Learning from a Minibinder Against an ERCC4 Domain, One Replacement at a Time

The target is an ERCC4 domain-containing protein from Flavobacterium; domains of this family are best known from DNA-repair nucleases. The binder is a 66-residue minibinder. Every structure and outcome here is computed, not measured: a prediction model expects these effects, and real binding may differ.

Target sequence: MFLNFLKNFSIKKNVKKSLSDTVPNHADRKIHTVGLLIDETHFIEKEALIKKITDRGIALNQVQIVVYREKKRKSDVYLYPTFTRKDIGWKGKNKNESVAAFIAQEFDMLISYYDTEKAPLLYVTNASIARFKVGFSTVDKRLNHFMIHSNVENYKVFTEELFKYLKILNKI

Starting design: MSEKFRPKIEKIDKKGRVYLSLNSKDGGSNRYVEIAFSDKKEAIIFAEKLIKKLKKEEKKKKKKRR

Modelled complex:
Amino acid sequence: MFLNFLKNFSIKKNVKKSLSDTVPNHADRKIHTVGLLIDETHFIEKEALIKKITDRGIALNQVQIVVYREKKRKSDVYLYPTFTRKDIGWKGKNKNESVAAFIAQEFDMLISYYDTEKAPLLYVTNASIARFKVGFSTVDKRLNHFMIHSNVENYKVFTEELFKYLKILNKI
Amino acid sequence: MSEKFRPKIEKIDKKGRVYLSLNSKDGGSNRYVEIAFSDKKEAIIFAEKLIKKLKKEEKKKKKKRR
């Protein structure tokens, strides 16, 4: 699928061109609603990550989760809305209804839980209208407002650092 | 004191976006985060608040040892 490679390259390039140079975080607002975007390629402990978030005082029903997979299998059961690269078109047009709703939701915080740049993931993080965007330092710095130096395997470190600074920032 | 936590502004691009780099040690390993601000003034205000909070916490720890 040479066209899929070119498509992903084109989307990635367009996302990088559209990244804002400004950070519009001017409100001292508490975090109540959380969007959680997870790349499941090398991370299987979604429930543990969710528990770490809710242990810090975020209500479970205020967490919305969308999962990225490289492919969907008919034999798999998907507990959360799931998308693949096929759902994101050449001009970044989204074909997945759950992703569209996720992007349009103005979360207090979006956690983009991926440490590797992939076009579909970059597209969703960039397109989201969340007020505060959190991710890994291995992803283009312009994409997020808060970047943690870690990897997806170290979800305990990620959540410890995140919530330490959320408290200092008066967001929890 | 100087080794536990050292905030610094690490990259200031000409378009106004500022990145505050924060390093600390926890359990023998370095912890590193970056925070984006719309301008240098916001980053400085945050860094000053953070330093004041850390100094206050250090004073509390010294009192608790007694």
């Amino acid at each position: 699928m040479f066209l899929n490679f070119l498509k992903n390259f084109s989307i990635k390039k367009n996302v990088k061109k559209s990244l804002s140079d400004t950070v519009p975080n001017h409100a001292d607002r508490k975090i109540h609603t959380v969007g959680l975007l997870i790349d499941e390629t090398h991370f299987i402990e979604k429930e543990a990550l969710i528990k770490k978030i809710t242990d810090r005082g975020i209500a479970l029903n205020q967490v919305q989760i969308v999962v990225y997979r490289e492919k969907k299998r008919k034999s798999d059961v998907y507990l959360y809305p799931t998308f693949t690269r096929k759902d994101i078109g050449w001009k970044g047009k989204n074909k997945n209804e759950s992703v569209a709703a996720f992007i349009a939701q103005e979360f207090d915080m979006l956690i983009s839980y991926y440490d590797t740049e992939k076009a579909p993931l970059l597209y969703v993080t960039n397109a989201s209208i969340a007020r505060f965007k959190v991710g890994f330092s291995t992803v283009d710095k312009r994409l997020n407002h808060f970047m943690i130096h870690s990897n997806v395997e170290n979800y305990k470190v990620f959540t410890e650092e995140l919530f330490k600074y959320l408290k200092i920032l008066n967001k929890i | 004191m100087s080794e536990k936590f050292r905030p610094k502004i690490e990259k200031i691009d000409k378009k106004g976006r500022v990145y505050l780099s924060l390093n600390s040690k926890d359990g023998g390993s370095n912890r590193y985060v970056e925070i984006a601000f719309s301008d240098k003034k916001e980053a400085i205000i945050f860094a000053e608040k953070l330093i004041k909070k850390l100094k206050k916490e250090e004073k509390k720890k010294k009192k608790k040892r007694r």

The starting design meets the target with three strands and a helix. Its strand 3 lies along target residues His145 to His149, joined by backbone-to-backbone hydrogen bonds from Tyr32, Glu34 and Ala36. Between them, Val33 and Ile35 turn toward the target's greasy Phe146. Arg31 forms salt bridges with the target's Glu160 and Glu161, and Glu34 forms one with its Lys141. On strand 2, Arg17 reaches target residues near Thr22 and Arg142, Tyr19 rests on Lys141 and Met147, and Leu22 touches Tyr165. On the helix, Phe46, Leu50 and Lys53 cover the target's Ile168 and its neighbors. In each round below, replacements are made on the parent, the best design so far.

Q: In strand 3, at the edge near the target's His145, what does changing alanine 36 to lysine do?

A: Predicted binding is essentially unchanged, and the parent stays. Alanine's backbone pairing with His145 survives, and lysine adds contact with Pro24 and a side-chain hydrogen bond to the backbone of Arg142. Meanwhile, the binder's Arg17 loses its own bond to that backbone, and Tyr19 loses Met147. The gains and losses may roughly cancel.

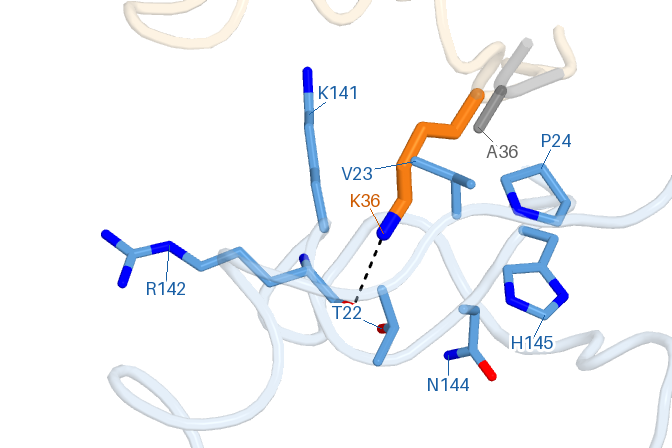
Alanine 36 to lysine, near target Pro24, Arg142 and His145; old side chain gray, new one orange, target residues blue. The close-ups each come from a single predicted structure, whose polar contacts are dashed; the discussion ignores those that don't recur across predictions.

Q: What follows from three replacements together: tyrosine 19 to phenylalanine in strand 2, glutamate 34 to arginine in strand 3, and leucine 50 to glutamate in the helix?

A: The variant ranks far worse, so the parent is kept. Glu34 had a salt bridge with the target's Lys141; Arg34 puts a second positive charge there instead. Phe19 no longer touches Met147, and Glu50 loses Tyr165 while still lying against greasy Ile168. Mismatched charge is a likely contributor, but the three effects cannot be separated.

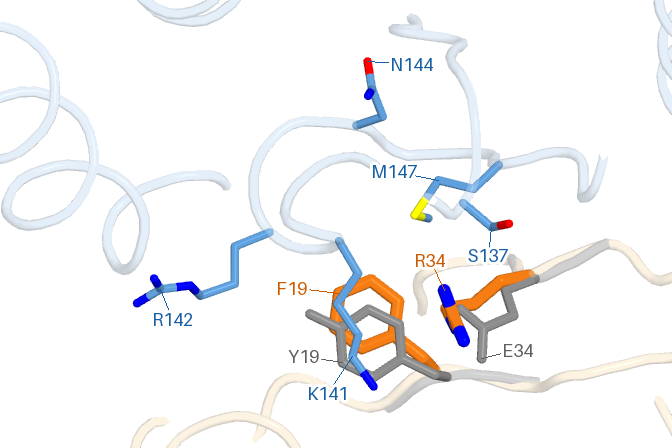
Tyrosine 19 to phenylalanine and glutamate 34 to arginine, near target Lys141 and Met147.

Q: Tyrosine 32 sits in strand 3 opposite the target's His149. What if it alone becomes lysine?

A: This replacement is computed to be favorable, and the variant becomes the parent. At the position itself little changes: both residues pair with His149 through the backbone and rest on it. Elsewhere, the binder's Arg17 gains a hydrogen bond to Thr22 and Lys49 a salt bridge with Asp28, while Lys15 loses its salt bridge with Asp21. The direct contacts do not explain the gain.

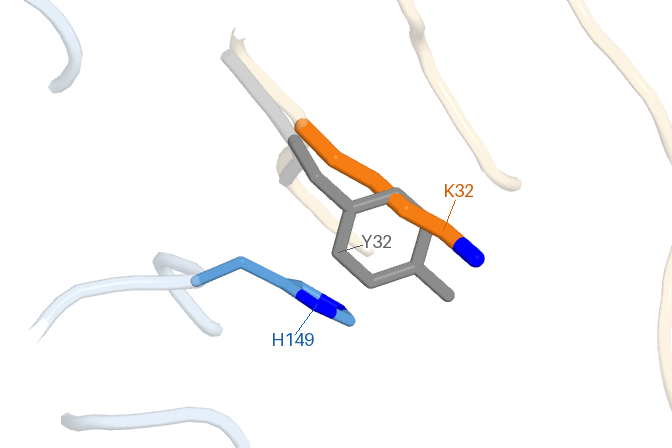
Tyrosine 32 to lysine, beside target His149.

Q: The next round combines arginine 17 to tyrosine in strand 2, alanine 36 to lysine in strand 3, and phenylalanine 46 to glutamine in the helix. How does the trio fare?

A: The predicted effect is positive, and all three replacements carry forward. Arg17 gives up its hydrogen bonds around Thr22, and Tyr17 settles against Asp21 and Pro24. Lys36 forms a salt bridge with Asp21 and hydrogen bonds with Thr22, while Gln46 loses Phe46's contact with Leu169. Lysine's charge suits Asp21, which may help, but no single replacement earns the credit.

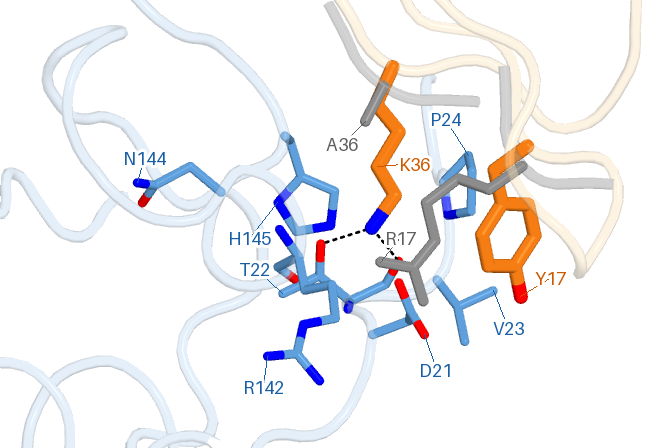
Arginine 17 to tyrosine and alanine 36 to lysine, near target Asp21, Thr22 and Pro24.

Q: Lysine 53 lies in the helix, over the target's Ile168. What happens when it becomes proline?

A: The variant ranks worse, and the parent holds. Lys53 touched Ile168 and hydrogen-bonded to its backbone; Pro53 keeps the touch but not the bond. The binder's Leu54 also loses Lys164. Proline has no side-chain group to make that bond and tends to disturb helices, so either could plausibly account for the drop.

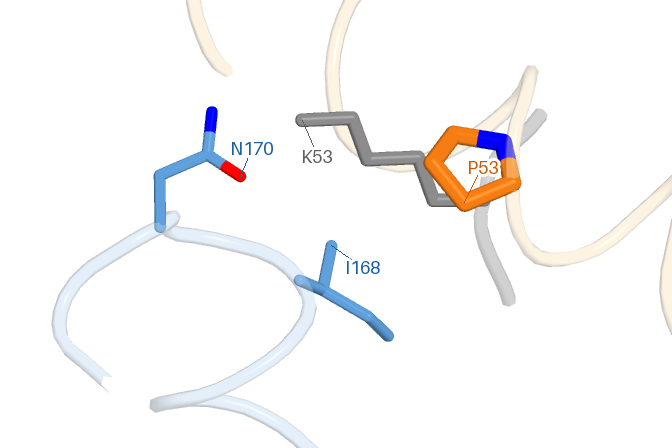
Lysine 53 to proline, near target Ile168.

Q: Now leucine 22 in strand 2 becomes glutamate, valine 33 in strand 3 becomes alanine, and serine 38 in the following loop becomes methionine. What is the result?

A: Together they are predicted to destabilize the complex strongly, and the parent remains. Leu22 rested on Tyr165; Glu22 instead finds a salt bridge with Lys164 but sits near like-charged Glu161. The smaller Ala33 loses Ile148, and Met38 gains Val23. Less greasy contact may be part of the cause, though the round cannot say which replacement matters most.

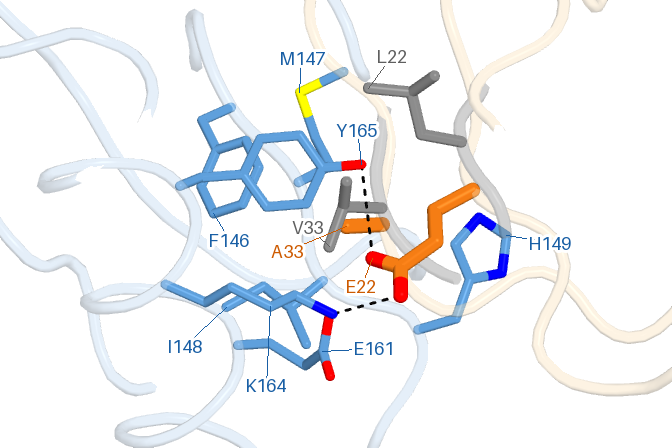
Leucine 22 to glutamate and valine 33 to alanine, near target Ile148, Glu161 and Tyr165.

Q: Helix residue leucine 50 faces the target's Ile168 and Leu169. Does isoleucine do as well?

A: It does about equally well, so the parent is not replaced. Ile50 keeps both contacts and adds Tyr165. The two side chains are similarly sized and equally greasy, which fits a level result.

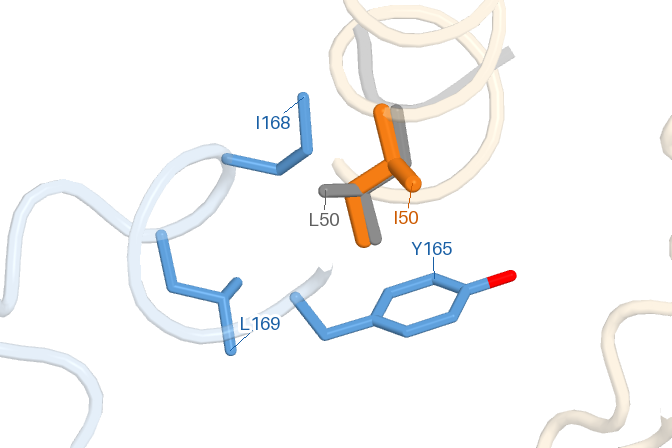
Leucine 50 to isoleucine, near target Tyr165, Ile168 and Leu169.

Q: Serine 38 lies in the loop after strand 3. What if it becomes alanine?

A: Predicted binding is unchanged, and the parent carries on. Serine makes only marginal contact with the target's Pro24, and alanine does the same. With so little interaction at stake, a small change in polarity would not be expected to matter much.

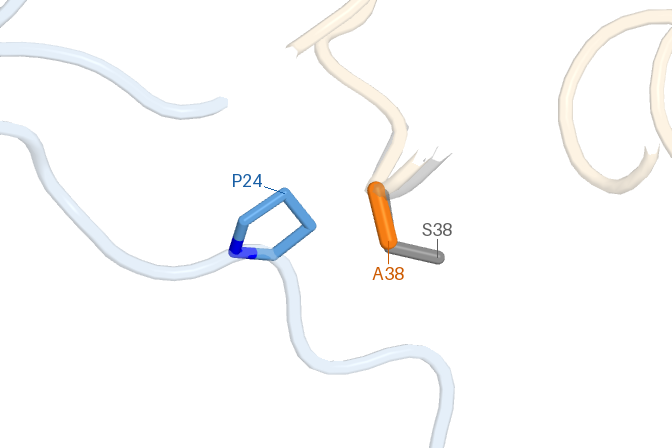
Serine 38 to alanine, near target Pro24.

Q: What comes of changing tyrosine 17 in strand 2 to arginine, phenylalanine 37 in the loop after strand 3 to isoleucine, and leucine 50 in the helix to tyrosine?

A: The combination ranks far worse and is dropped. In the parent, Tyr17 lies on Asp21 and Pro24, Phe37 on His26, and Leu50 on Ile168 and Leu169. The model does not place this variant reliably, so its new contacts cannot be read, and the blame cannot be assigned.

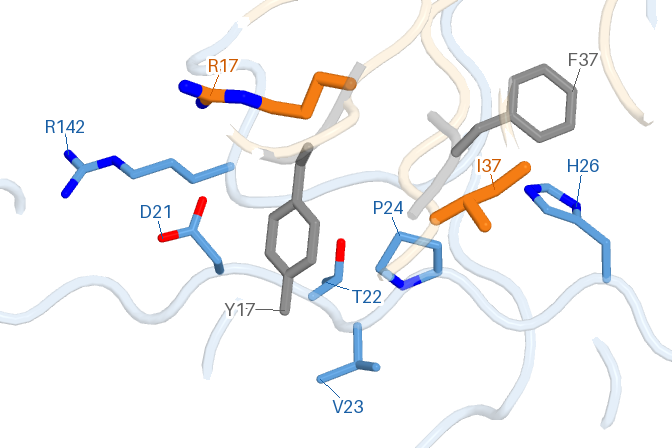
Tyrosine 17 to arginine and phenylalanine 37 to isoleucine, laid onto the earlier design's pose near target Asp21, Pro24 and His26.

Q: Tyrosine 17 becomes phenylalanine, lysine 32 in strand 3 becomes asparagine, and leucine 50 becomes tyrosine. Where does that lead?

A: It is computed to be strongly unfavorable, and the parent stands. Yet Phe17 still covers Asp21 and Pro24, Asn32 still pairs with His149, and Tyr50 even adds Tyr165 to its old contacts. Arg31 loses Val157 and Lys36 a hydrogen bond to Thr22, but these modest shifts do not clearly explain so large a fall.

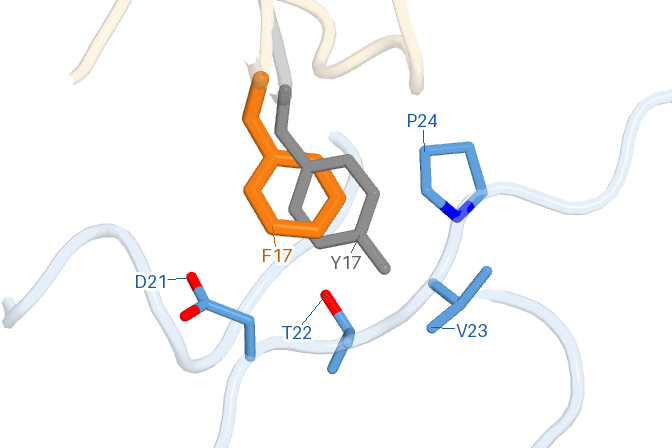
Tyrosine 17 to phenylalanine, near target Asp21 and Pro24.

Q: Consider methionine 1 to glutamate at the start of the chain, serine 24 to valine late in strand 2, and glutamate 34 to isoleucine in mid-strand 3. Do they shift the ranking?

A: Hardly: the variant is level with the parent, which is retained. Residue 1 has no steady contact either way. Val24 loses Ser24's hydrogen bond to Lys164. Ile34 loses the salt bridge with Lys141 and the bond to His149, yet keeps its backbone pairing and contact with Met147. A greasy side chain suits Met147, which may offset the polar losses.

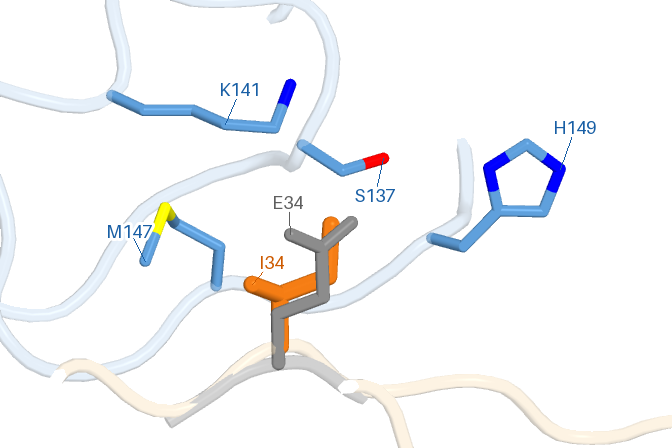
Glutamate 34 to isoleucine, near target Lys141, Met147 and His149.

Q: Aspartate 13, in strand 1, lies close to the target's Asp21, a like charge. What if it becomes methionine?

A: The variant ranks far worse, and the parent is unchanged. Met13 has no steady target contact. Lys15 loses its salt bridge with Asp21, and Glu34 its hydrogen bond to His149. Removing a like charge would ordinarily be expected to help, so the contacts at this position leave the size of the loss unexplained.

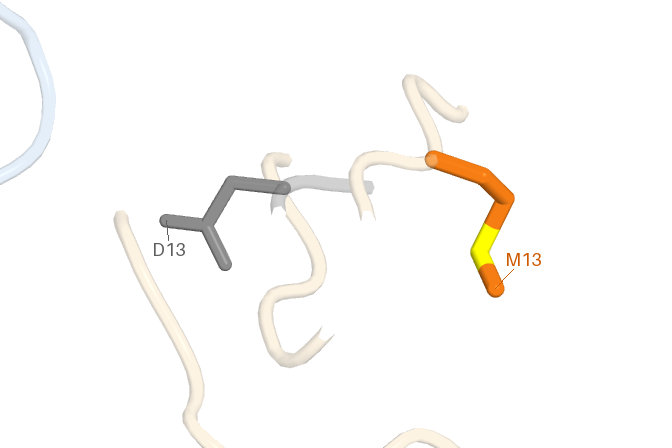
Aspartate 13 to methionine, with the old binder laid onto the new pose; no target residue is close enough to be drawn.

Q: How does the parent respond to glutamate 34 to isoleucine, serine 38 to alanine, and arginine 65 to alanine near the chain's end?

A: The trio is predicted to stabilize the complex, and this variant becomes the parent. Ile34 again trades polar bonds to Lys141 and His149 for a greasy face on Met147. Tyr17 shifts from Pro24 to Lys141 and Met147, and Leu22 gains Lys164. Ala38 barely meets the target, and residue 65 does not meet it at all. Better greasy packing around Met147 may contribute, but the replacements are not separated.

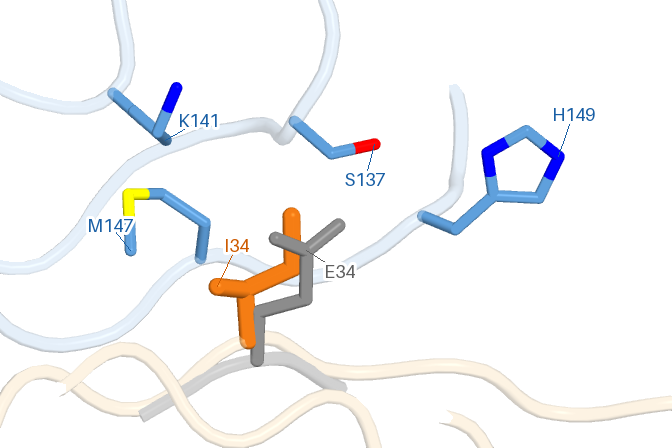
Glutamate 34 to isoleucine, near target Lys141, Met147 and His149.

Q: Aspartate 26, in the loop between strands 2 and 3, becomes phenylalanine; phenylalanine 37 becomes tyrosine; and lysine 60, late in the helix, becomes glutamate. What is the effect?

A: Predicted binding is reduced, and the parent stays in place. Residues 26 and 60 have no steady target contact before or after, and Tyr37 still rests on His26. Elsewhere, Val33 loses Tyr165 and Leu50 trades Leu169 for Tyr165. The direct contacts do not account for the decline.

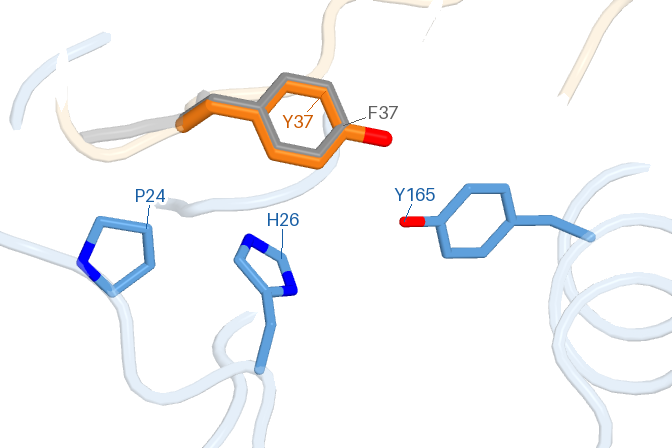
Phenylalanine 37 to tyrosine, near target His26 and Tyr165.

Q: Leucine 50 to isoleucine returns, this time on the newer parent. Does the altered background matter?

A: Not noticeably; the two rank about the same, and leucine is kept. Isoleucine again holds Ile168 and Leu169 and adds Tyr165. As before, one greasy side chain seems able to stand in for another of like size.

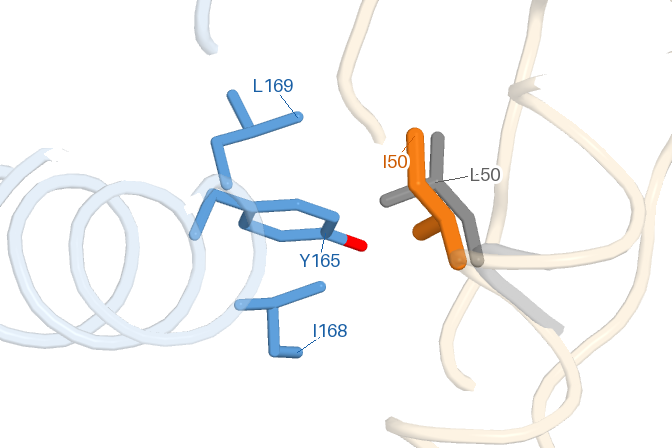
Leucine 50 to isoleucine on the newer parent, near target Tyr165, Ile168 and Leu169.

Q: What if aspartate 13 becomes phenylalanine, isoleucine 34 becomes valine, and phenylalanine 37 becomes tyrosine?

A: The predicted effect is strongly negative, and the parent is kept. Asp13 only grazed Lys141, and Phe13 finds nothing steady. Val34 retains the pairing and contact with Met147, while Tyr37 gives up His26 for faint contact with Val23 and Tyr165. Tyr17 also loses Met147. Weaker packing may play a part, but the cause stays unresolved among the three.

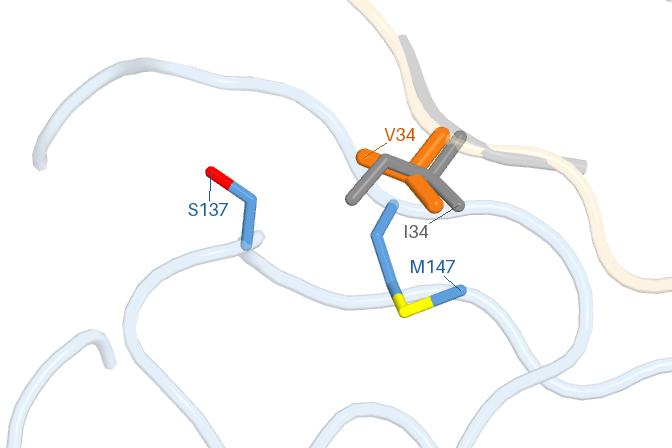
Isoleucine 34 to valine, near target Met147.

Q: Tyrosine 19 in strand 2 becomes aspartate, while lysine 32 and valine 33 in strand 3 become serine and methionine. How does this rank?

A: It ranks worse, leaving the parent in place. Asp19 loses a slight contact with Lys141. Ser32 keeps the backbone pairing with His149 but not the side-chain contact, as expected of a shorter residue. Met33 holds Phe146 but exchanges Ile148 and Tyr165 for Glu161, a poorer partner for a greasy side chain. Which loss weighs most is unknown.

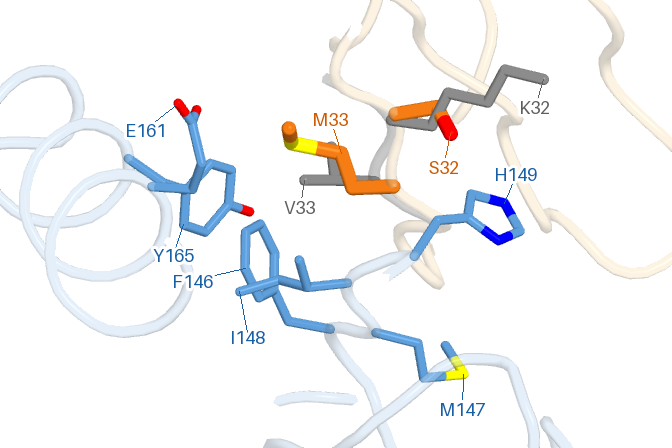
Lysine 32 to serine and valine 33 to methionine, near target Phe146, Ile148, His149 and Tyr165.

Q: Lysine 36 in strand 3 rests on the target's Pro24 and His145. Can threonine replace it?

A: The replacement is computed to be highly unfavorable, and the parent is retained. Thr36 keeps the backbone bonds to His26 and His145 and the contact with His145, but loses Pro24. Threonine is shorter and uncharged, so lost reach is a reasonable inference, though one missing contact seems a small reason for a large drop.

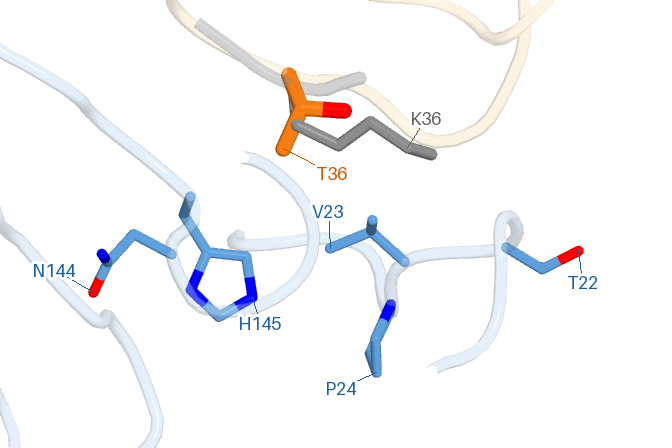
Lysine 36 to threonine, near target Pro24 and His145.

The overall best is therefore the parent formed by isoleucine 34, alanine 38 and alanine 65, on top of tyrosine 17, lysine 32, lysine 36 and glutamine 46. It ranks far better than the starting design.

Final design: MSEKFRPKIEKIDKKGYVYLSLNSKDGGSNRKVIIKFADKKEAIIQAEKLIKKLKKEEKKKKKKAR

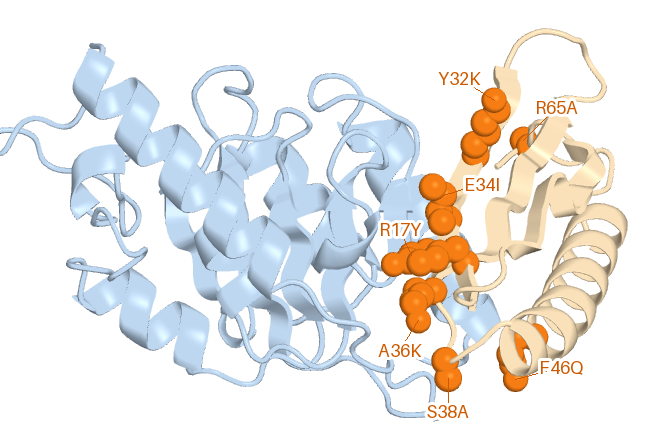
The whole final complex, target pale blue and binder pale orange, with side chains that differ from the start as orange spheres.

What, then, does this target want from a binder? The predictions favor a strand paired with target residues 145 to 149, where binder positions 32, 34 and 36 supply the backbone bonds. Lysine is favored over tyrosine at 32, on the evidence of a single replacement. At 36, lysine makes no difference in the starting design, yet threonine is much worse in the final one, so its value appears to depend on its surroundings. Isoleucine at 34 suits Met147 and appears in one level and one improved combination; arginine, beside Lys141, appears in a poor one.

Greasy side chains are favored where the target is greasy: valine at 33 against Phe146, Ile148 and Tyr165, and leucine or isoleucine at 50 against Ile168 and Leu169. Leucine at 22 and phenylalanine at 37 also look worth keeping, though their alternatives were tried only in combinations. Tyrosine at 17 belongs to a favorable trio, but its own share is unproven. Arg31 answers the target's Glu160 and Glu161 with opposite charge, although no replacement tests it.

The predictions advise against proline at 53, where lysine bonds to the backbone of Ile168, and against methionine at 13, even though the contacts do not show why aspartate matters. Glutamate or tyrosine at 50 occurs only in poor combinations, so both call for caution rather than a firm rule.